# Mutating a nanobody against an SH3b domain-containing protein

The target is an SH3b domain-containing protein from Desulfovibrionaceae, or possibly one domain of it: MKRQYKWIVGMVLGIAASGMFSAASAAPITGTVLAGFTGLPLRNCQGTYCGELAKLPFRQPLNILVNDREGWAYVDVAGTGQRGWVCLDNTTQ

The starting binder is a nanobody (VHH): QLQLVESGGGLVQAGGSMRLSCAASRNIEFLRMGWHRQAPGKQRELVAKIVLEFTKYADSVKGRFTISRDNTKNTVYLQMNSLKVEDTAVYYCAAAYGDDEDYYWGQGTQVTVSS

Predicted starting complex, target first:
């Protein structure tokens, strides 16, 4: 039986841009993958049971911010500003 | 290069509580961070890990330990409650950049739980 992790959703919509004093945590992109099929779910946590934030089109570029090393990556959806988790098995180079 | 400094360890009676801190020399927002421990004669084992707001715990500490972080202080915490003698170990803070396989490690802090 797979252990389910607690669902924790912190929705942070910080759009405040403040000159030099906002020189904070730029998200480091560590790699890029593509959505492997039309309708790839962008999810709110690392699991197929997690809520779906969006469906991604085939070959949507995804900038990896964090790889959990357990099959999931937290990505920035290129060109959109949207972020979430994707199953890496469903991505391609 | 990323540096990690643990603090807060020491001697505590069984049933007591203790909080460990790990101060990082860089922003921790997108780091994969965690606590591991090594008891004498045993291999280092994962205790808890956190990435963004998502946490995972070893079964032996679930319900007793809580990992958390404060990004404004670049600090990760381990709150340890209901401590048992078997929790005695050197506790290490670990961190890795986004996709990196290898961790940076602190030098460790001793936690000793007496009965």
């Amino acid at each position: 039986m797979k252990r389910q992790y607690k669902w924790i959703v912190g929705m942070v919509l910080g759009i405040a841009a403040s000159g030099m004093f906002s020189a904070a945590s730029a998200a480091p992109i560590t790699g890029t993958v593509l959505a492997g099929f039309t309708g790839l779910p962008l999810r709110n946590c690392q699991g197929t049971y997690c809520g779906e934030l969006a469906k991604l089109p085939f070959r949507q570029p995804l900038n990896i911010l964090v790889n959990d090393r357990e099959g999931w990556a937290y990505v920035d959806v290129a060109g959109t500003g949207q972020r979430g988790w994707v199953c890496l098995d469903n991505t391609t180079q | 290069q990323l540096q990690l400094v643990e603090s807060g360890g020491g001697l505590v009676q069984a049933g007591g509580s203790m909080r460990l801190s790990c101060a990082a020399s860089r922003n921790i927002e997108f780091l994969r961070m965690g606590w591991h421990r090594q008891a004498p004669g045993k291999q280092r084992e994962l205790v808890a890990k956190i990435v963004l707001e998502f946490t995972k715990y070893a079964d032996s500490v679930k319900g007793r330990f809580t990992i958390s972080r404060d990004n404004t202080k670049n600090t990760v915490y381990l709150q340890m409650n209901s401590l048992k003698v078997e929790d005695t170990a050197v506790y290490y803070c670990a961190a890795a950049y986004g996709d990196d396989e290898d961790y940076y490690w602190g030098q460790g802090t001793q936690v000793t739980v007496s009965s």

The site combines target strand residues, including T30, L65 to N67, Y74 and W85, with loop residues such as Q4 to G10, A27, P28 and D68 to E70. Numbering is sequential along each chain and follows no antibody scheme.

All structures and binding outcomes here are predictions, with no measured affinities behind them. Each mutant is built from and compared with the running best, initially the starting nanobody. Mutated positions always belong to the binder.

## Mutant 1: D99P

The starting nanobody has no reliable placement on the target, so its contacts are unknown. What happens when D99 in CDR3 becomes proline?

Prediction: Predicted affinity falls, and the mutation is dropped. Proline removes a charge and restricts the backbone, but the placement remains too uncertain to show whether either matters.

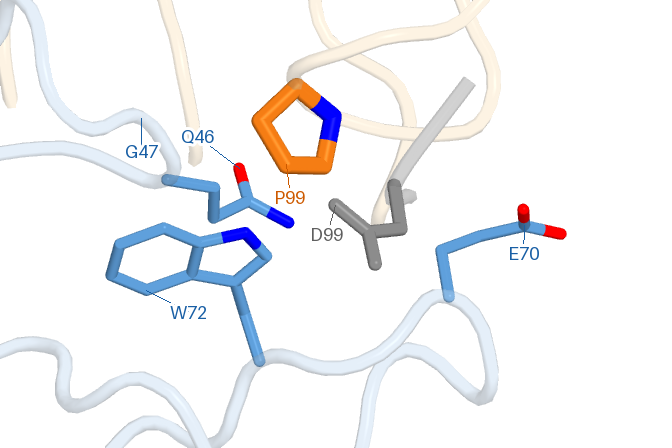
D99P near target Q46, E70 and W72, with the old side chain gray, the new one orange and target residues blue. Only one of the repeated predictions is pictured each time, with dashes for its possible hydrogen bonds; the discussion ignores those that don't recur across predictions.

## Mutant 2: E29D and D99T

What if E29 in CDR1 shortens to aspartate while D99 becomes a neutral threonine, neither having known contacts?

Prediction: The pair is predicted to be tolerated, with no clear gain, so the starting design stays. There is still no dependable pose to interpret.

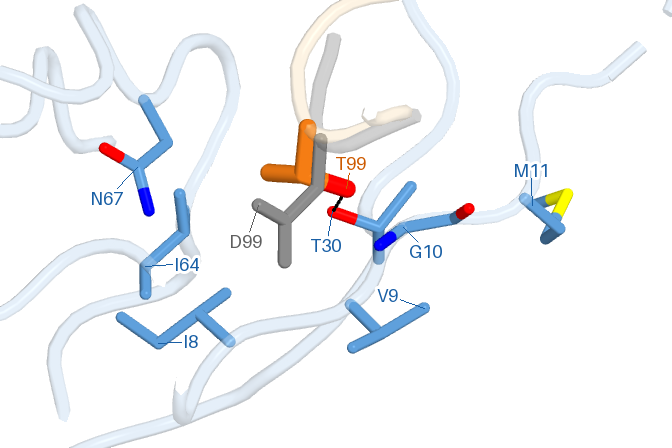
D99T with target I8 to M11, T30, I64 and N67.

## Mutant 3: L52D

L52 in CDR2 has no assigned partner on the target. How does aspartate compare with this nonpolar side chain?

Prediction: The mutant is predicted to bind more weakly, and leucine stays. Its pose is unresolved, so a penalty for burying the new charge is only a guess.

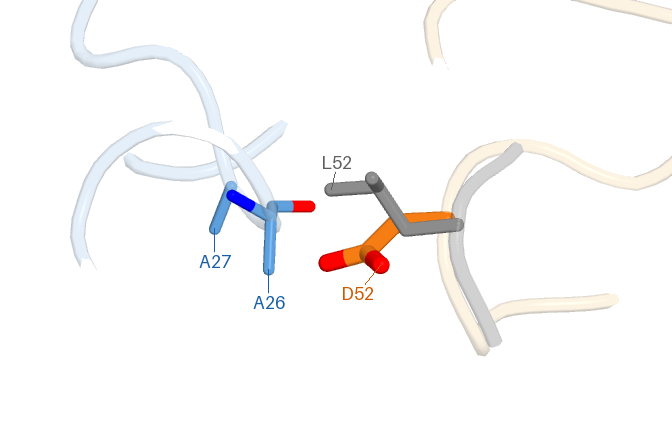
L52D beside target A26 and A27.

## Mutant 4: F30Y and F54V

Contacts are likewise unknown for F30 in CDR1 and F54 in CDR2. What comes of adding a hydroxyl to the first and reducing the second to valine?

Prediction: Predicted affinity is lower, and both phenylalanines remain. With two mutations and no trustworthy pose, the cause is unclear.

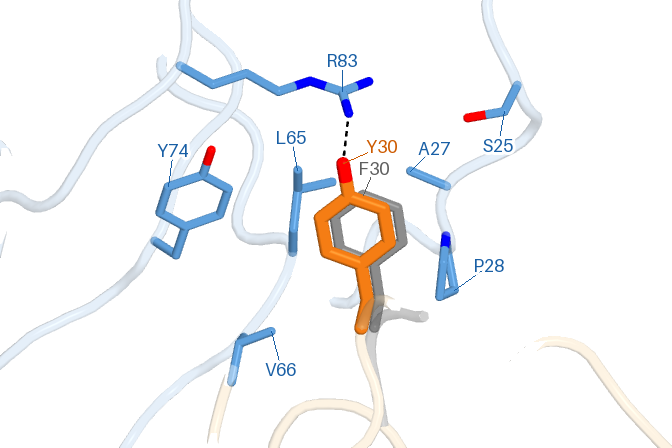
F30Y among target A27, P28, L65, V66 and Y74.

## Mutant 5: R32L and Y97N

R32 in CDR1 and Y97 in CDR3 have no established contacts either. How does the binder fare with leucine and asparagine in their places?

Prediction: Predicted affinity rises, making this the running best. A credible pose appears, with binder L32 against target R69 and binder N97 against target T30. The old arginine may have repelled R69, whereas leucine can lie along its hydrocarbon stem, although either mutation could account for the gain.

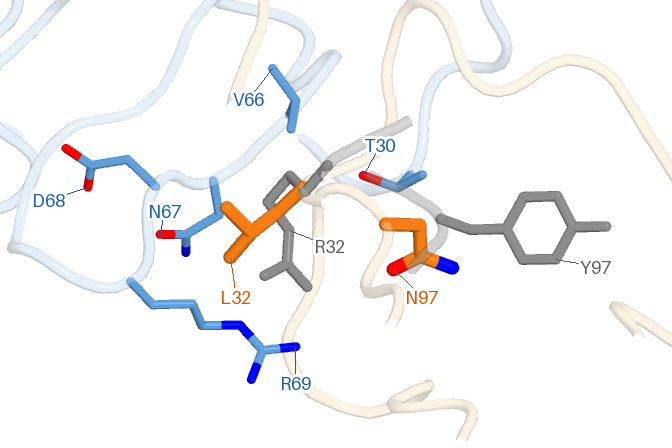
R32L and Y97N with target T30 and V66 to R69.

## Mutant 6: V51I and N97R

V51 in CDR2 rests on target V66 and W85, and binder N97 on target T30. What does enlarging them to isoleucine and arginine do?

Prediction: The combination is predicted to be damaging and is discarded. The pose becomes uncertain. Isoleucine might crowd its nonpolar neighbours, or arginine might be repelled by target R69.

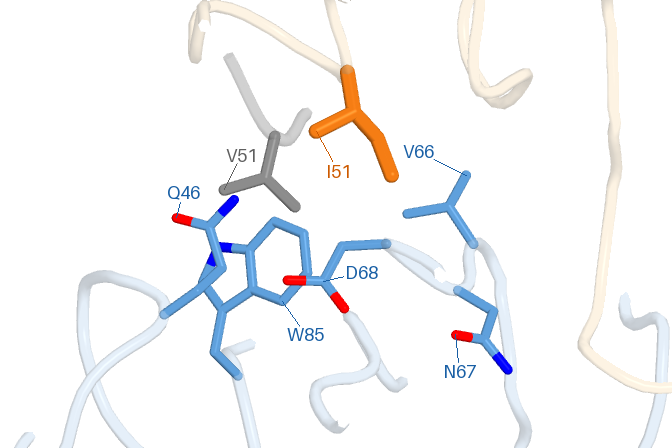
V51I near target Q46, V66 to D68 and W85.

## Mutant 7: L32P

Binder L32 lies against target R69. What is the effect of proline here?

Prediction: Predicted affinity is lower, so L32 stays. The binder can no longer be placed reliably. Proline probably lacks leucine's reach and may also distort CDR1.

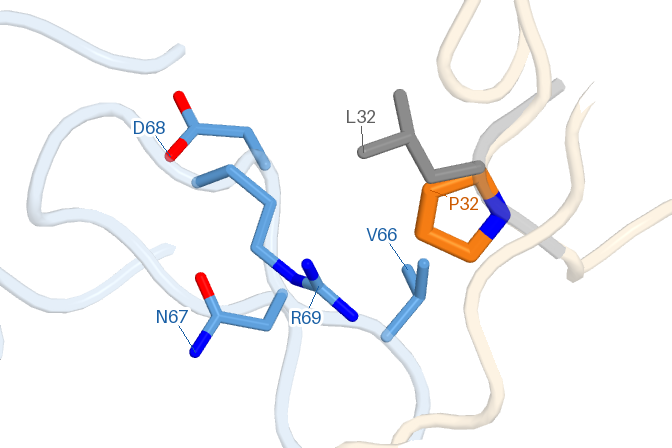
L32P beside target V66 to R69.

## Mutant 8: K49R and V51W

In CDR2, K49 hydrogen-bonds to the backbone of target D68 and lies against target E70, forming a salt bridge. Binder V51 contacts target V66 and W85. What if the two become arginine and tryptophan?

Prediction: This mutant is predicted to bind more weakly and is set aside. No dependable pose remains. Since arginine preserves the charge, added bulk or altered geometry at either position is a plausible cause.

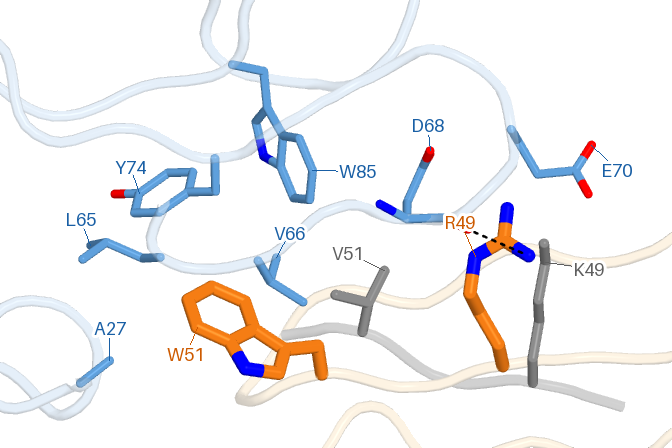
K49R and V51W with target V66, D68, E70, Y74 and W85.

## Mutant 9: F30W and D100M

Binder F30 sits on target A27, L65 and Y74, while D100 in CDR3 only grazes target N67 and R69. How do tryptophan and methionine compare?

Prediction: Predicted affinity is about the same, and the running best stands. W30 adds contacts with target P28 and V66, but M100 has no consistent partner and binder L52 loses its contact with target W85. These gains and losses may cancel.

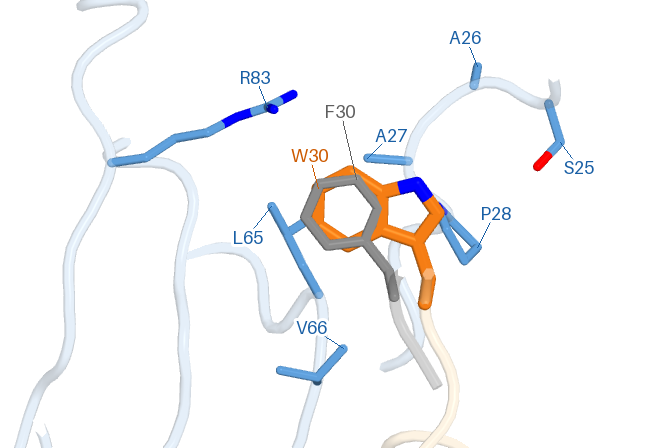
F30W among target S25 to P28, L65, V66 and R83.

## Mutant 10: L32S

What happens when binder L32, which leans on target R69, becomes a small, polar serine?

Prediction: Predicted affinity falls sharply, and leucine is retained. The pose loses its definition. Together with L32P, this single mutation suggests that leucine's nonpolar bulk helps seat the binder.

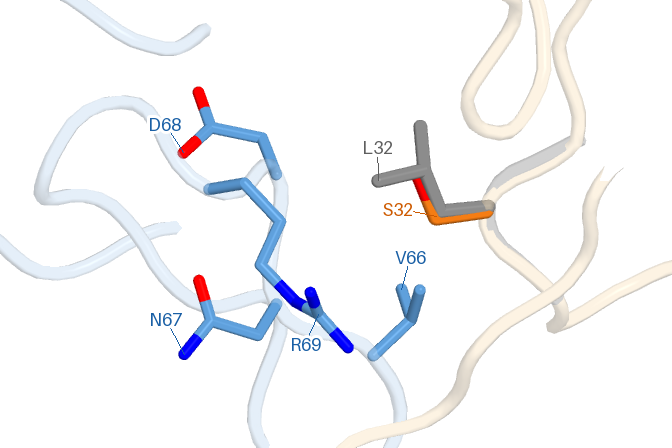
L32S beside target V66 to R69.

## Mutant 11: K56N

K56 in CDR2 lies along target E70 and forms a salt bridge with it. What does asparagine do in its place?

Prediction: The mutation is predicted to be damaging, so K56 stays. N56 makes no lasting contact with the target. Being shorter and neutral, it probably gives up both the reach and the charge that suit the glutamate.

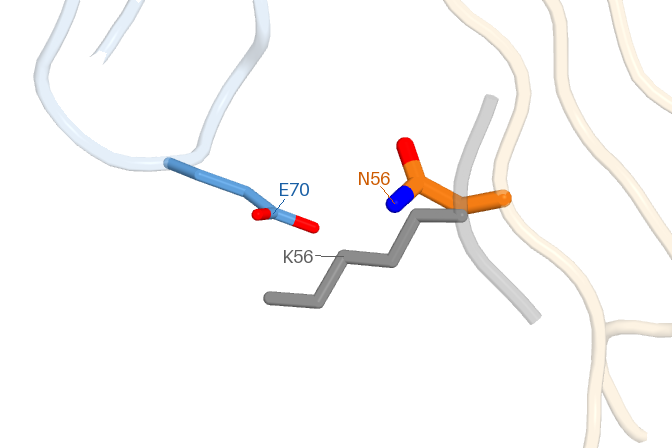
K56N with target E70.

## Mutant 12: L32R and Y103E

Binder L32 contacts target R69, which Y103 in CDR3 only brushes. What follows from restoring arginine at 32 and putting glutamate at 103?

Prediction: Predicted affinity is lower, and neither mutation is kept. The placement is again doubtful. That fits repulsion between binder R32 and target R69, though Y103E may contribute.

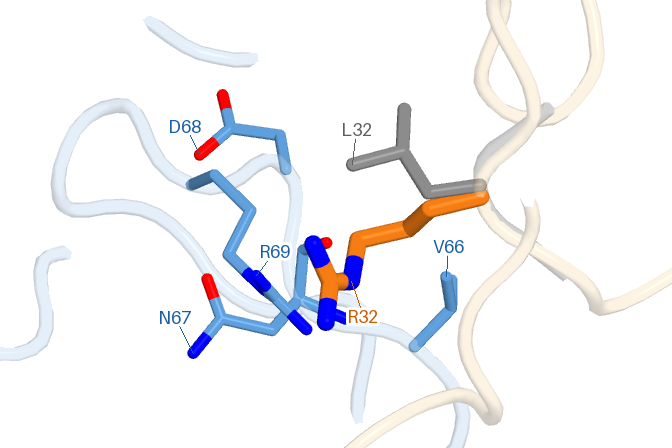
L32R beside target V66 to R69.

## Mutant 13: L32D and G98Y

Binder L32 rests on target R69, and G98 in CDR3 lightly touches target T30, I64, V66 and N67. How do aspartate and tyrosine fare at these positions?

Prediction: The mutant is predicted to bind far more weakly and is dropped. It has no reliable pose. Although aspartate could attract target R69, it may be too short and polar to replace leucine, and tyrosine may not fit where glycine does.

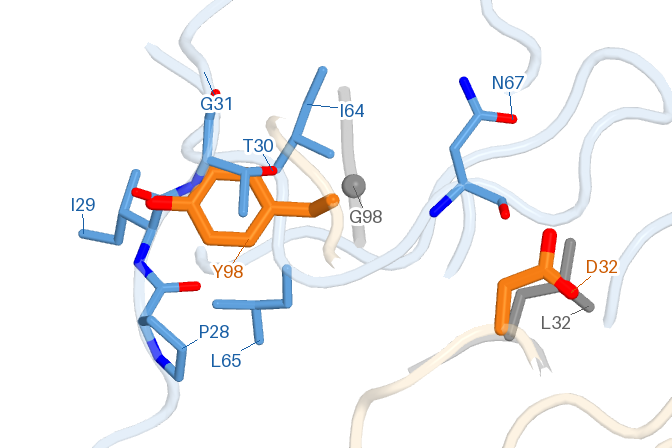
L32D and G98Y with target P28 to G31, I64, L65 and N67.

## Mutant 14: K49N and G98S

Binder K49 engages target E70 and the D68 backbone, while binder G98 skims the target around T30. What if they become asparagine and serine?

Prediction: Predicted affinity is much lower, leaving the running best unchanged. The pose is uncertain. Losing the lysine's salt bridge is a plausible cause, but its effect cannot be separated from that of serine.

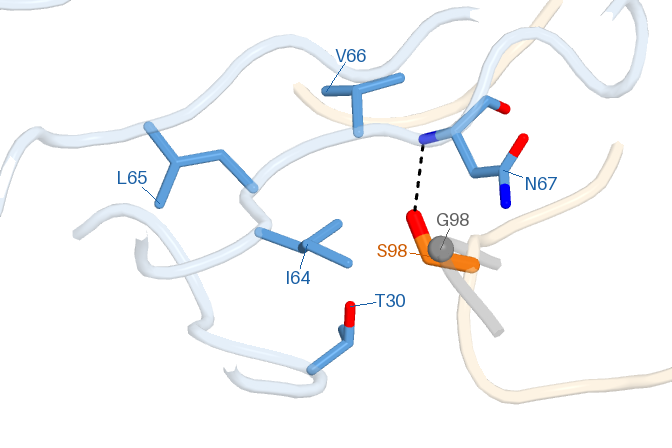
G98S near target T30 and I64 to N67.

## Mutant 15: G98N and E101D

In CDR3, G98 makes only glancing contact with target T30, I64, V66 and N67, and E101 has no regular partner. What do asparagine and aspartate bring?

Prediction: The pair is predicted to be advantageous and joins the running best. The pose shifts: N98 settles against target T30, and D101 gains a backbone hydrogen bond with target R69. Binder K49 no longer packs against target E70. Better anchoring of CDR3, through either mutation or both, may outweigh that loss.

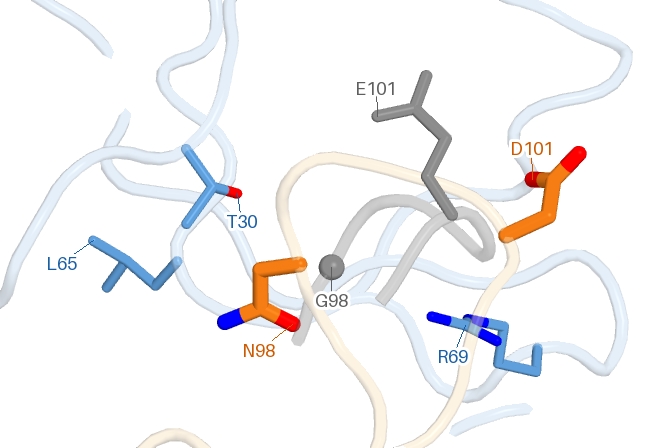
G98N and E101D with target T30, L65 and R69.

## Mutant 16: Y57M

Y57 in CDR2 makes no persistent contact with the target. What is the effect of methionine there?

Prediction: Predicted affinity is higher, and M57 is carried forward. The binder changes position, yet methionine has no regular target partner either, so direct contacts do not explain the gain.

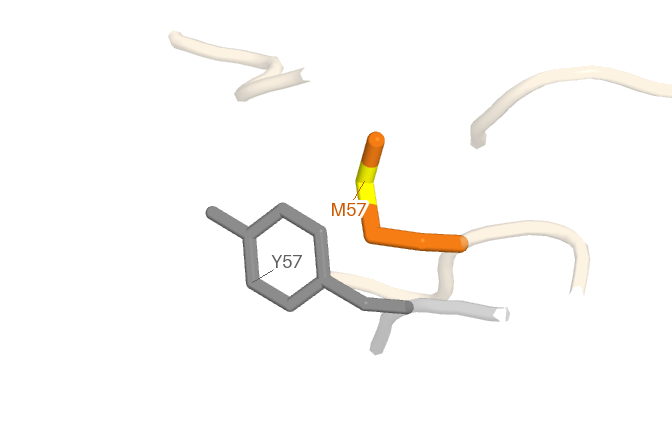
Y57M, with no target residue close enough to be drawn.

## Mutant 17: D102G

D102 in CDR3 has a backbone hydrogen bond with target R69. What happens when glycine replaces it?

Prediction: The mutant is predicted to bind more tightly and becomes the running best. The hydrogen bond persists as the pose adjusts. Glycine may let the loop bend more comfortably around R69, or ease repulsion within the binder's run of aspartates from 99 to 102.

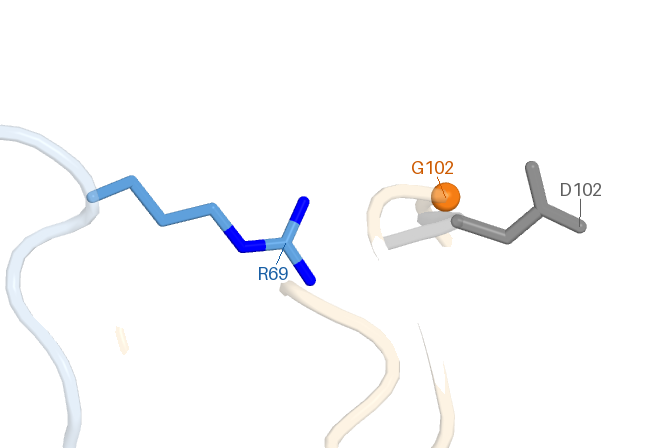
D102G with target R69.

## Mutant 18: F30L and G102D

Binder F30 now covers target A27, P28, L65 and Y74, and binder G102 has its backbone bond with target R69. What comes of leucine at 30 with aspartate back at 102?

Prediction: Predicted affinity falls steeply, and both mutations are discarded. In an altered pose, L30 only grazes target L65 and V66, and D102 scarcely reaches target R69. Binder D101 picks up target P28, while binder K56 loses target W7. Undoing D102G probably explains part of the drop, and losing the broad aromatic ring may add to it.

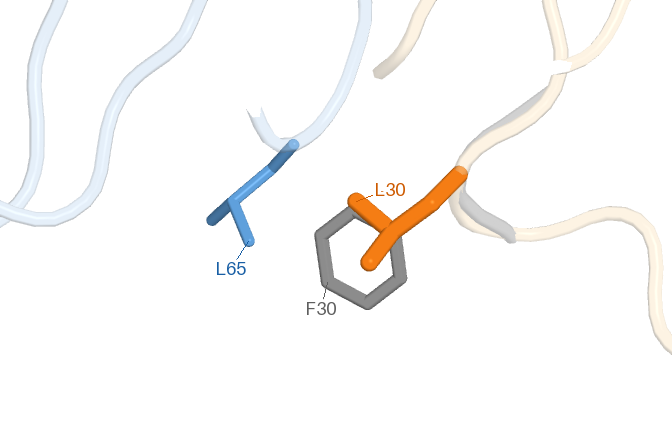
F30L with target L65.

## Mutant 19: A96G and N98G

In CDR3, A96 makes slight contact with target R69, and N98 rests on target T30. What if both become glycine?

Prediction: The pair is predicted to be highly damaging and is not kept. G96 still brushes target R69, while G98 makes only faint contacts, including with target T30. Binder K49 regains its packing against target E70, but binder N97 loses its backbone hydrogen bond with target R69. Two extra glycines may leave the loop too loose, though neither is tested alone.

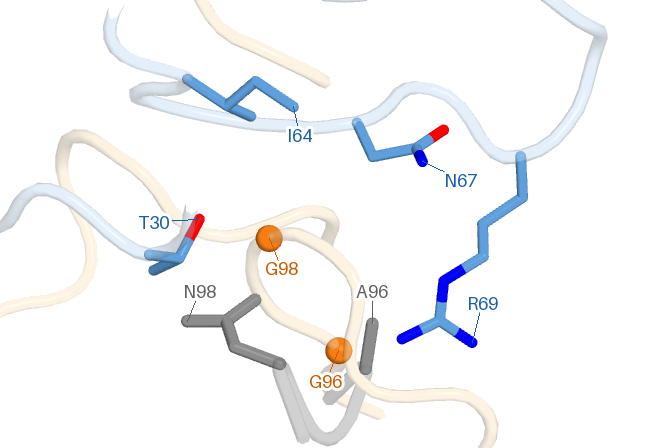
A96G and N98G with target T30, I64, N67 and R69.

## Which design comes out on top?

The overall best is mutant 17, carrying R32L, Y57M, Y97N, G98N, E101D and D102G: QLQLVESGGGLVQAGGSMRLSCAASRNIEFLLMGWHRQAPGKQRELVAKIVLEFTKMADSVKGRFTISRDNTKNTVYLQMNSLKVEDTAVYYCAAANNDDDGYYWGQGTQVTVSS

Its predicted affinity is far higher than that of the starting nanobody, and its interface is modelled with confidence.

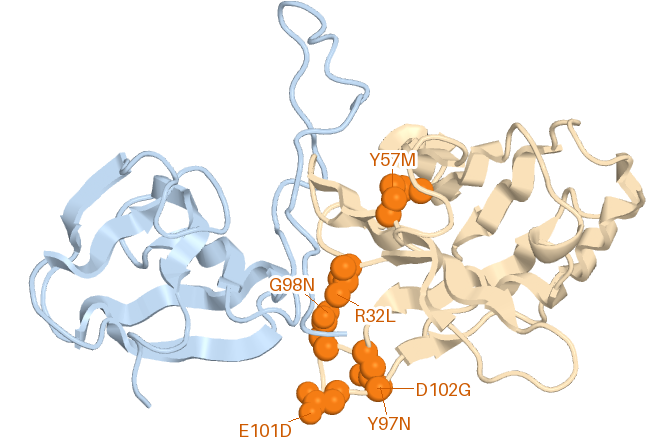
The whole final complex, with the target pale blue, the binder pale orange and side chains that differ from the start as orange spheres.

## What does this target want from a binder?

The predictions favor a binder that wraps around target R69. Binder L32 supplies nonpolar packing against target D68 and R69, while N97, D100, D101 and G102 in CDR3 make backbone hydrogen bonds with that arginine. Glycine is preferred to aspartate at 102. Asparagine at 98 meets target T30, although its benefit is seen only alongside E101D.

They also favor aromatic and aliphatic side chains on the target's nonpolar patches. Binder F30 covers target A27, P28, L65 and Y74, and tryptophan appears tolerable there. Binder V51, L52 and F54 gather around target W85, with F54 also reaching target W7, V9, C45 and Q46. Nearby, binder T55 pairs backbone to backbone with target I8.

Target E70 is best met with positive charge, through salt bridges from binder K49 and K56, with the clearest evidence for K56. Methionine is favored over tyrosine at binder position 57 for reasons the contacts leave open.

In the binder, the predictions argue against proline or serine at 32, aspartate at 52, asparagine at 56 and proline at 99. Less directly, paired mutations caution against a charge at 32, extra bulk at 51, leucine at 30, replacing K49, and glycines at both 96 and 98.